# Side-chain swaps in a nanobody against S-adenosylmethionine decarboxylase proenzyme

The target is S-adenosylmethionine decarboxylase proenzyme from unclassified Candidatus Omnitrophota.

Target sequence: MNNFHAQNNQAFGYQLLLDLYGCREGVCDDLTLCYQFLDDAVATLGMEKQSPPNIFRSDEVRFPDKAGLSGWVPLIESSIVIHTLTPKNFISIDVYCCRNFDVQKAKQKCHQYFAPERMDEQFIVRGIDYYRSDTNYHTLVVDRADTRAPEITINPKKDQFTLH

Starting nanobody, numbered sequentially along the chain: AVQLQASGGGFVQPGGSLRLSCAASGFTDPILFMGWFRQAPGKEREFVSYIGLISGKAYYADSVKGRFTISRDNSKNTVYLQMNSLRAEDTATYYCAKDPVVGSSGYRSRDDYWGQGTQVTVSS

In silico complex, binder last:
Amino acid sequence: MNNFHAQNNQAFGYQLLLDLYGCREGVCDDLTLCYQFLDDAVATLGMEKQSPPNIFRSDEVRFPDKAGLSGWVPLIESSIVIHTLTPKNFISIDVYCCRNFDVQKAKQKCHQYFAPERMDEQFIVRGIDYYRSDTNYHTLVVDRADTRAPEITINPKKDQFTLH
Amino acid sequence: AVQLQASGGGFVQPGGSLRLSCAASGFTDPILFMGWFRQAPGKEREFVSYIGLISGKAYYADSVKGRFTISRDNSKNTVYLQMNSLRAEDTATYYCAKDPVVGSSGYRSRDDYWGQGTQVTVSS
């Protein structure tokens, strides 16, 4: 797993994507539990809500294969999103924040609430160049041949964040 | 100290009733689910029932549906198992568990602590 919160202070945002397979029976349809999960996850990660969680039951009469819940909580620094699919006991969870956060605590909360048999994880750094110096931005694009994301390391002298 | 204390077991004739209780204490994190498992001598541990403490939704093994009822009370972290129409095959030691997991491949627990069980004996 790529742990950018220890190595990168210059990216705009950090996104954890979790796919939970084989969840505890009944949790995918438990609106009250999922609401409390969103509320508890915010507190556990030290984040601040802009509003209470919003959570909705899908139209399972019209779309029975999509039965489940969709919810999110807006944060001062981004959002947490949950989608549950009752027919396959599957849950997807997005944690997006414009500051780094404790990935292990987020995963532990998912295990506590949903007890998945398998949890697949992806971690994505967003806006790698967002904090580049605005006065030097046009000169900093000279290395267009480097289409890969910059290799990001913590450098006390800041040489790694100055583009040429 | 973290404890799960099951009680209420006893001897009963077939067709009779018993009510088990489980009190949880010493936990610093909220308990989200509590449940009951049982083990008869020479057999593997068997899932009986669990209840979500936040929503109150209850779940039962097929072998006890319609005869057993799990409930929670206003005192947090306490659940009950009302066992009616008891049969000889219900004879077992009954264990309370915190946050039990019941998946497609069977039962497992995220917590190794089961506490002492309470004996239920159904015999004529």
């Amino acid at each position: 797993m790529n742990n950018f919160h220890a190595q990168n202070n210059q990216a705009f945002g950090y996104q954890l994507l979790l796919d939970l397979y084989g969840c505890r029976e009944g949790v995918c349809d438990d609106l009250t539990l999922c609401y409390q999960f969103l509320d508890d996850a915010v507190a556990t990660l030290g984040m601040e809500k802009q509003s209470p969680p919003n959570i909705f039951r899908s139209d399972e009469v019209r779309f029975p294969d999509k039965a489940g819940l969709s919810g999110w909580v807006p944060l001062i620094e981004s959002s947490i999103v949950i989608h549950t699919l009752t027919p396959k006991n599957f849950i997807s969870i997005d944690v997006y924040c414009c500051r780094n956060f404790d990935v292990q605590k987020a995963k532990q909360k998912c295990h506590q609430y949903f007890a998945p048999e398998r949890m697949d994880e992806q971690f994505i750094v967003r806006g790698i160049d967002y904090y580049r110096s605005d006065t030097n931005y046009h000169t900093l694009v000279v290395d267009r041949a480097d289409t890969r994301a910059p290799e990001i390391t913590i450098n006390p002298k800041k040489d790694q964040f100055t583009l040429h | 100290a973290v404890q799960l204390q099951a009680s209420g077991g006893g001897f009963v004739q077939p067709g009779g009733s018993l009510r088990l209780s489980c009190a949880a204490s010493g936990f610093t994190d909220p308990i989200l689910f509590m449940g009951w498992f049982r083990q008869a001598p020479g057999k593997e541990r068997e899932f009986v029932s669990y209840i979500g403490l936040i929503s109150g939704k209850a779940y039962y093994a097929d072998s006890v549906k319609g005869r057993f009822t799990i409930s929670r009370d206003n005192s947090k972290n306490t659940v009950y198992l009302q066992m009616n129409s008891l049969r000889a095959e219900d004879t077992a030691t009954y264990y309370c568990a915190k946050d039990p997991v019941v998946g497609s491949s069977g039962y497992r627990s995220r917590d190794d602590y089961w506490g002492q069980g309470t004996q239920v004996t159904v015999s004529s």

All structures, and all verdicts on how a swap affects binding, are computed rather than measured.

## Trial 1: L32W, K57V, S105K

Q: Binder Leu32 (CDR1) rests against target Gln112 and Tyr113. Lys57 (CDR2) salt-bridges target Asp29 and touches Asp30, while Ser105 (CDR3) grazes target Glu117. How do tryptophan, valine and lysine fare in their places?

A: The set is predicted to be very harmful, leaving no reliable binding arrangement. Added bulk or the missing salt bridge could be responsible, but their effects cannot be separated.

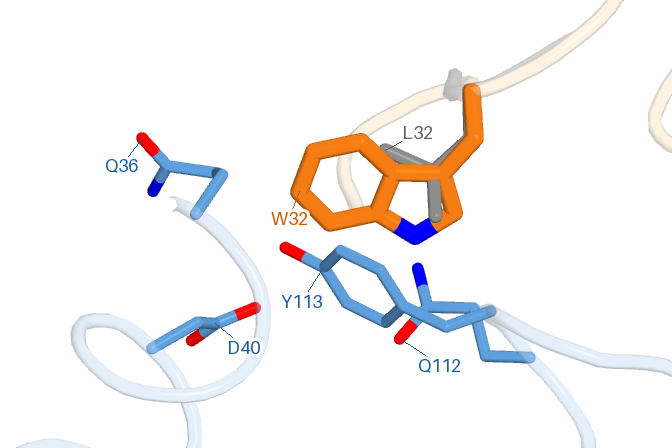
L32W overlaid on the earlier pose near target Gln112 and Tyr113, with the old side chain gray, the new orange and target residues blue. The close-ups each come from a single predicted structure, whose polar contacts are dashed; only those that persist from model to model count as bonds in the text.

## Trial 2: F33L

Q: Binder Phe33 (CDR1) lies against target Arg24 and Leu33. Can leucine take over?

A: The prediction is for severe harm, and the nanobody cannot be placed with confidence. This spot probably needs the broad aromatic face, which leucine lacks.

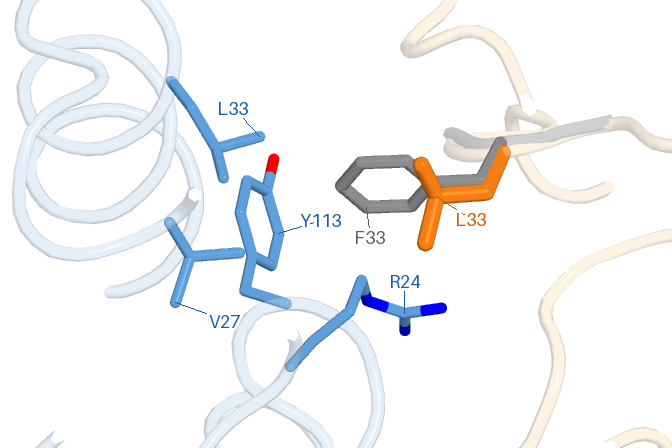
F33L overlaid on the earlier pose near target Arg24, Val27, Leu33 and Tyr113.

## Trial 3: P100D, V101I, V102Q

Q: In the binder's CDR3, Pro100's backbone hydrogen-bonds to target Arg24, Val101 touches target Ala115, and Val102 brushes target Arg24 and Glu25. What do aspartate, isoleucine and glutamine do here?

A: Together they are predicted to be very harmful, and no convincing complex emerges. Losing proline's rigidity is one possible cause.

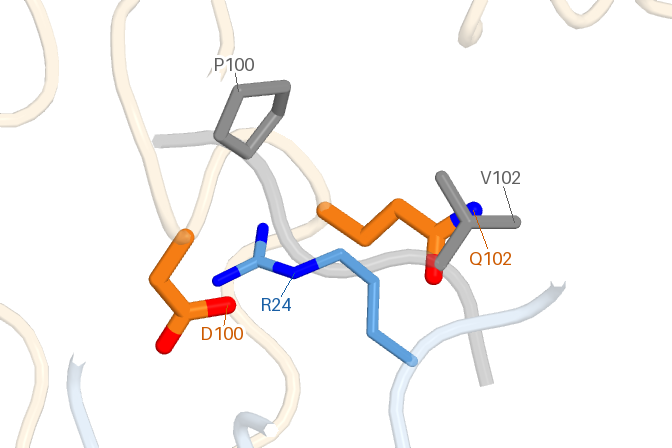
V102Q and P100D overlaid on the earlier pose near target Arg24.

## Trial 4: Y50F, S55D, S104A

Q: Binder Tyr50 (CDR2) contacts target Arg24 and hydrogen-bonds to Glu25's backbone. Ser55 (CDR2) and Ser104 (CDR3) hydrogen-bond to target Asp30 and Glu117, respectively. What follows from replacing these hydroxyl-bearing residues?

A: Great harm is predicted, with no dependable pose. Lost hydrogen bonds may contribute, as may repulsion between the new aspartate and target Asp30.

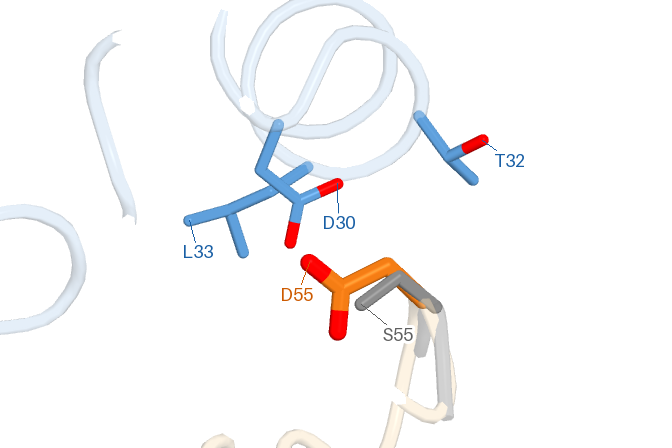
S55D overlaid on the earlier pose near target Asp30, Thr32 and Leu33.

## Trial 5: G52I

Q: Binder Gly52 (CDR2) has no consistent partner on the target. What happens with isoleucine there?

A: The swap is predicted to be very helpful, and this variant replaces the start as the working design. Ile52 nestles against target Gly26, Asp30 and Leu33, apparently filling a gap. Binder Phe33 gains contact with target Val27 and Tyr113, and Ser105 hydrogen-bonds to target Glu117, though Lys57 stops touching target Asp30.

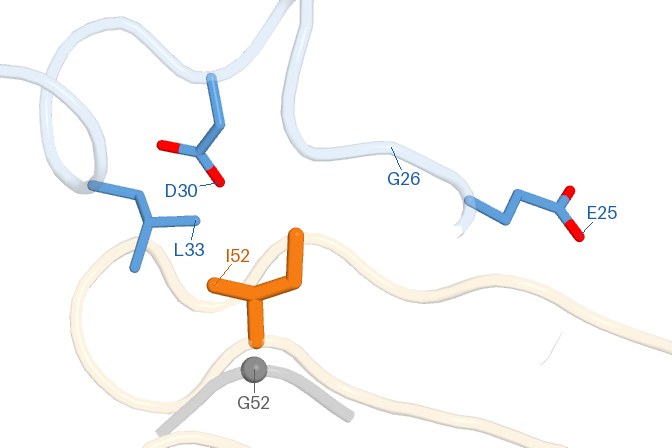
G52I beside target Glu25, Gly26, Asp30 and Leu33.

## Trial 6: I54V

Q: Binder Ile54 (CDR2) leans on target Thr32, Leu33 and Gln36. What does trimming it to valine do?

A: It is predicted to be harmless but no gain, so Ile54 stays. Valine reaches the same residues, suggesting that the extra carbon is dispensable.

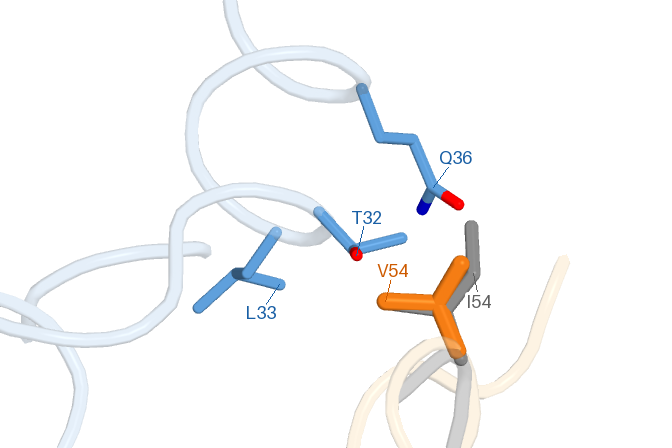
I54V beside target Thr32, Leu33 and Gln36.

## Trial 7: I52V

Q: Binder Ile52 meets target Gly26, Asp30 and Leu33. How does the same trim fare here?

A: This swap is predicted to be harmful and is dropped. Val52 keeps only target Leu33, and binder Phe33 loses target Val27, although Lys57 regains target Asp30. Valine seems too short to fill the space.

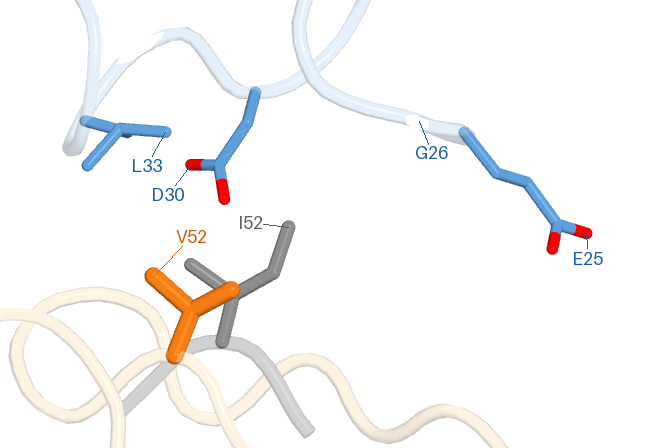
I52V beside target Glu25, Gly26, Asp30 and Leu33.

## Trial 8: F33M, Y50F, I54G

Q: Binder Phe33 touches target Arg24, Val27, Leu33 and Tyr113. Tyr50 meets target Arg24 and hydrogen-bonds to Glu25, while Ile54 covers target Thr32, Leu33 and Gln36. What if they become methionine, phenylalanine and glycine?

A: The combination is predicted to be very harmful, leaving the binder's placement uncertain. A ring, a hydroxyl and a nonpolar side chain disappear together, and any might matter.

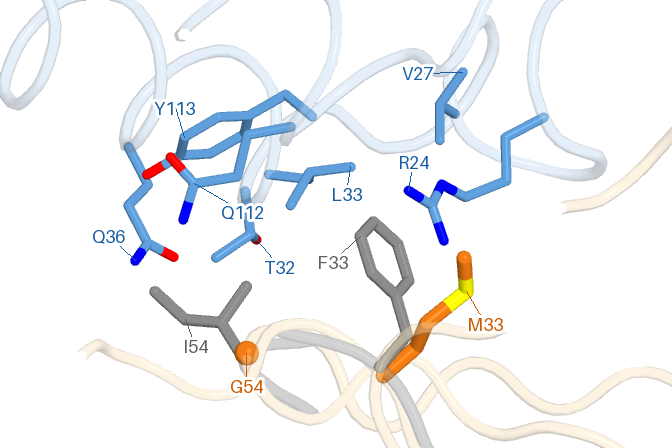
F33M and I54G overlaid on the earlier pose near target Arg24, Leu33, Gln36 and Tyr113.

## Trial 9: I54S

Q: Can serine stand in for binder Ile54 against the target's helical Thr32, Leu33 and Gln36?

A: Serine is predicted to be harmful. It hydrogen-bonds to target Gln36 but gives up isoleucine's packing, and binder Phe33 loses target Tyr113. The polar bond apparently cannot repay the lost nonpolar contact.

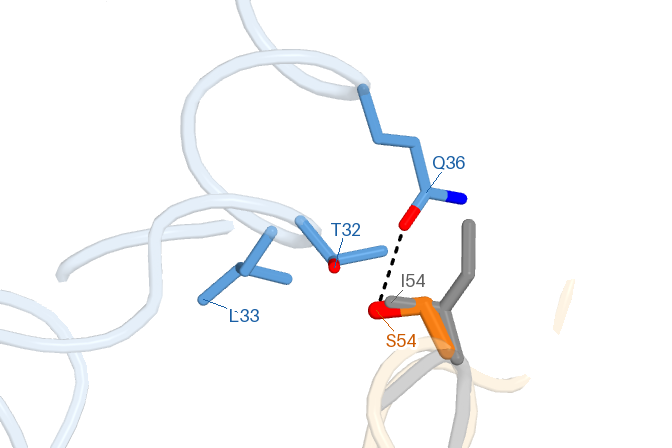
I54S beside target Thr32, Leu33 and Gln36.

## Trial 10: L32V, I52H, I54T

Q: Binder Leu32 touches target Gln112 and Tyr113; Ile52, target Gly26, Asp30 and Leu33; and Ile54, target Thr32, Leu33 and Gln36. How do valine, histidine and threonine compare?

A: Jointly they are predicted to be very harmful, yielding no trustworthy complex. Smaller or more polar side chains plausibly fit these surfaces poorly, though no single swap can be blamed.

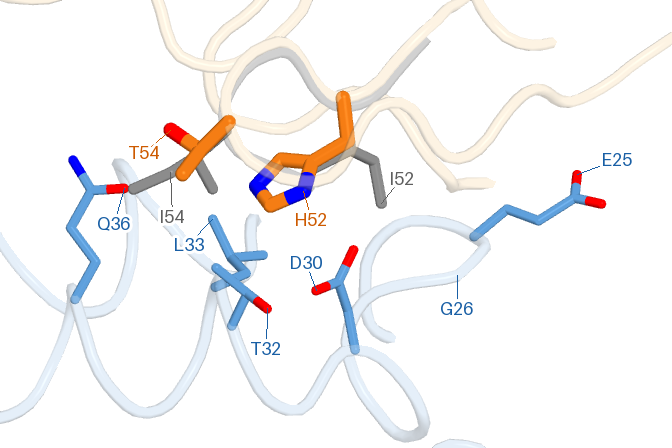
I52H and I54T overlaid on the earlier pose near target Gly26, Asp30, Leu33 and Gln36.

## Trial 11: P100R

Q: Binder Pro100 hydrogen-bonds through its backbone to target Arg24. What does arginine bring?

A: It is predicted to be very harmful. Arg100 touches target Gln112 instead. Binder Ile52 loses target Gly26, Val101 loses target Ala115, and Val102 loses a backbone hydrogen bond to target Glu25. Proline may hold CDR3 in shape, and target Arg24 may repel another positive charge.

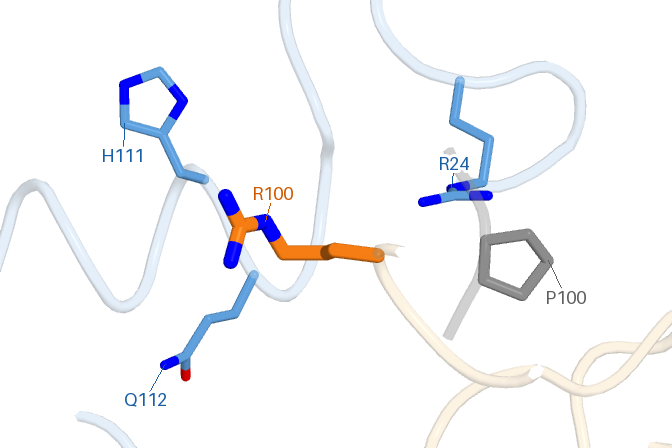
P100R near target Arg24, His111 and Gln112, with the old binder overlaid on the new pose.

## Trial 12: I54T

Q: Binder Ile54 sits on target Thr32, Leu33 and Gln36. What about threonine, now alone?

A: The swap is predicted to be harmful. Thr54 retains only target Leu33, and binder Ser105 loses its bond to target Glu117. Since similarly shaped valine is tolerated, polarity is the likely problem.

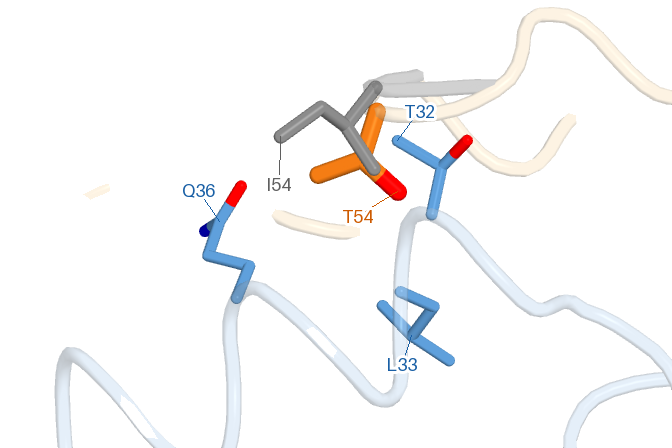
I54T beside target Thr32, Leu33 and Gln36.

## Trial 13: I54L

Q: Leucine branches differently from binder Ile54. Does that matter against target Thr32, Leu33 and Gln36?

A: Leucine is predicted to be harmless, with no advantage, so the working design keeps isoleucine. Leu54 touches target Thr32 and Gln36 but not Leu33. Nonpolar character seems to count more than exact shape.

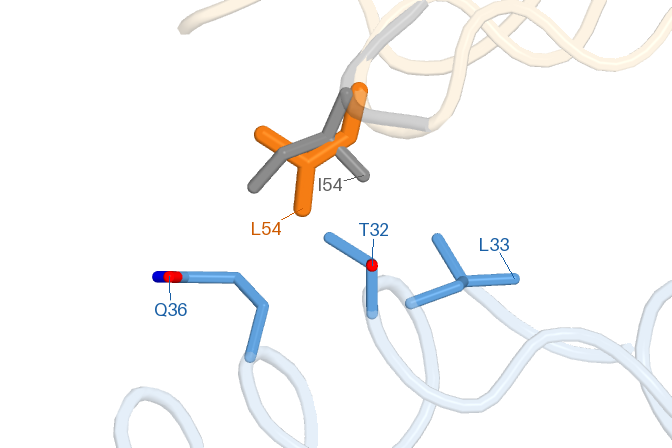
I54L beside target Thr32, Leu33 and Gln36.

## Trial 14: K57N, G103N, S104R

Q: In the working design, Lys57 hydrogen-bonds to target Asp29's backbone and lies near the like-charged target Arg57. Binder Gly103 and Ser104 (CDR3) lack lasting target contacts. What comes of two asparagines and an arginine?

A: The set is predicted to be helpful and joins the working design. New hydrogen bonds link Asn57 to target Asp30, Asn103 to target Glu117, and Arg104 to the backbone of target Thr86 and Pro87. These bonds and reduced repulsion may all contribute, but no swap is tested alone.

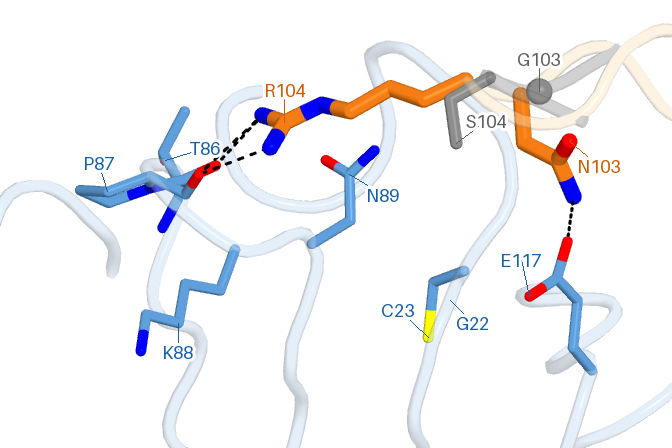
S104R and G103N beside target Thr86, Pro87 and Glu117.

## Trial 15: L32V

Q: Binder Leu32 rests on target Gln112 and Tyr113. What does valine alone do?

A: It is predicted to be harmful, so leucine stays. Val32 keeps both partners, but the nanobody shifts. Binder Pro30's backbone and Asp99 gain hydrogen bonds to target Gln112, while Phe33, Ile52 and Val102 lose their links to target Leu33, Gly26 and Glu25, respectively. The shorter side chain may draw the binder out of position.

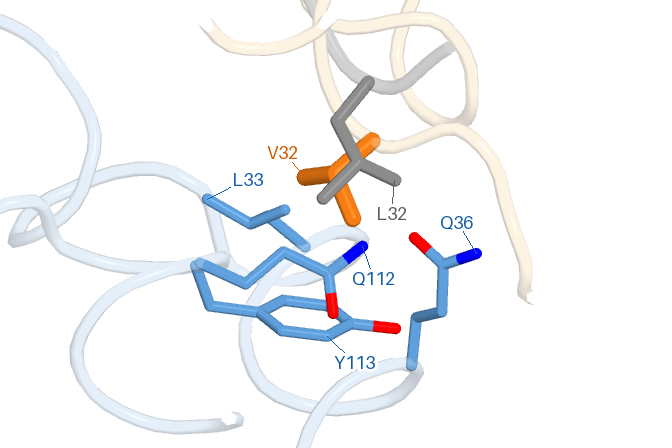
L32V beside target Leu33, Gln36, Gln112 and Tyr113.

## The design with G52I, K57N, G103N and S104R

The best design comes from trial 14. It has a confidently modelled interface and is predicted to be far better than the start.

Final sequence: AVQLQASGGGFVQPGGSLRLSCAASGFTDPILFMGWFRQAPGKEREFVSYIILISGNAYYADSVKGRFTISRDNSKNTVYLQMNSLRAEDTATYYCAKDPVVNRSGYRSRDDYWGQGTQVTVSS

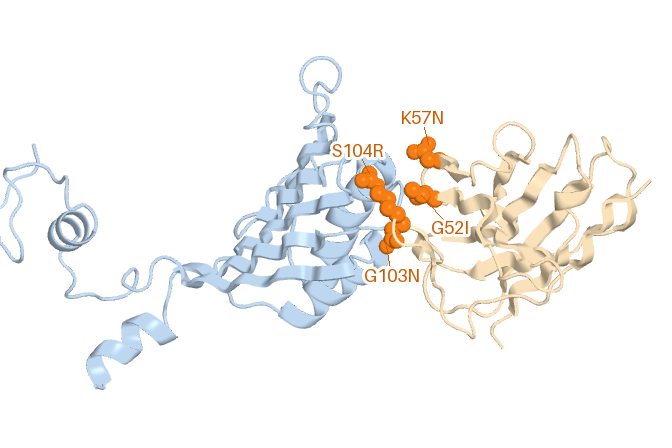
The whole final complex, with the target pale blue, the binder pale orange and side chains that differ from the start as orange spheres.

## What this target wants

The predictions favor a nonpolar core around target Leu33 and Tyr113: leucine at binder position 32, aromatic Phe33, space-filling Ile52, and isoleucine, valine or leucine at 54.

Around that core they favor Pro100, whose backbone bonds to target Arg24, and hydrogen-bonding side chains. Binder Tyr50 engages target Glu25, Ser55 and Asn57 engage target Asp30, Asn103 and Ser105 engage target Glu117, and Arg104 reaches target Thr86 and Pro87. Support for these polar side chains comes only from modelled contacts and combined swaps.

The predictions argue against shortening binder residues 32 or 52, removing the ring at 33, placing small polar residues at 54, or putting arginine at 100.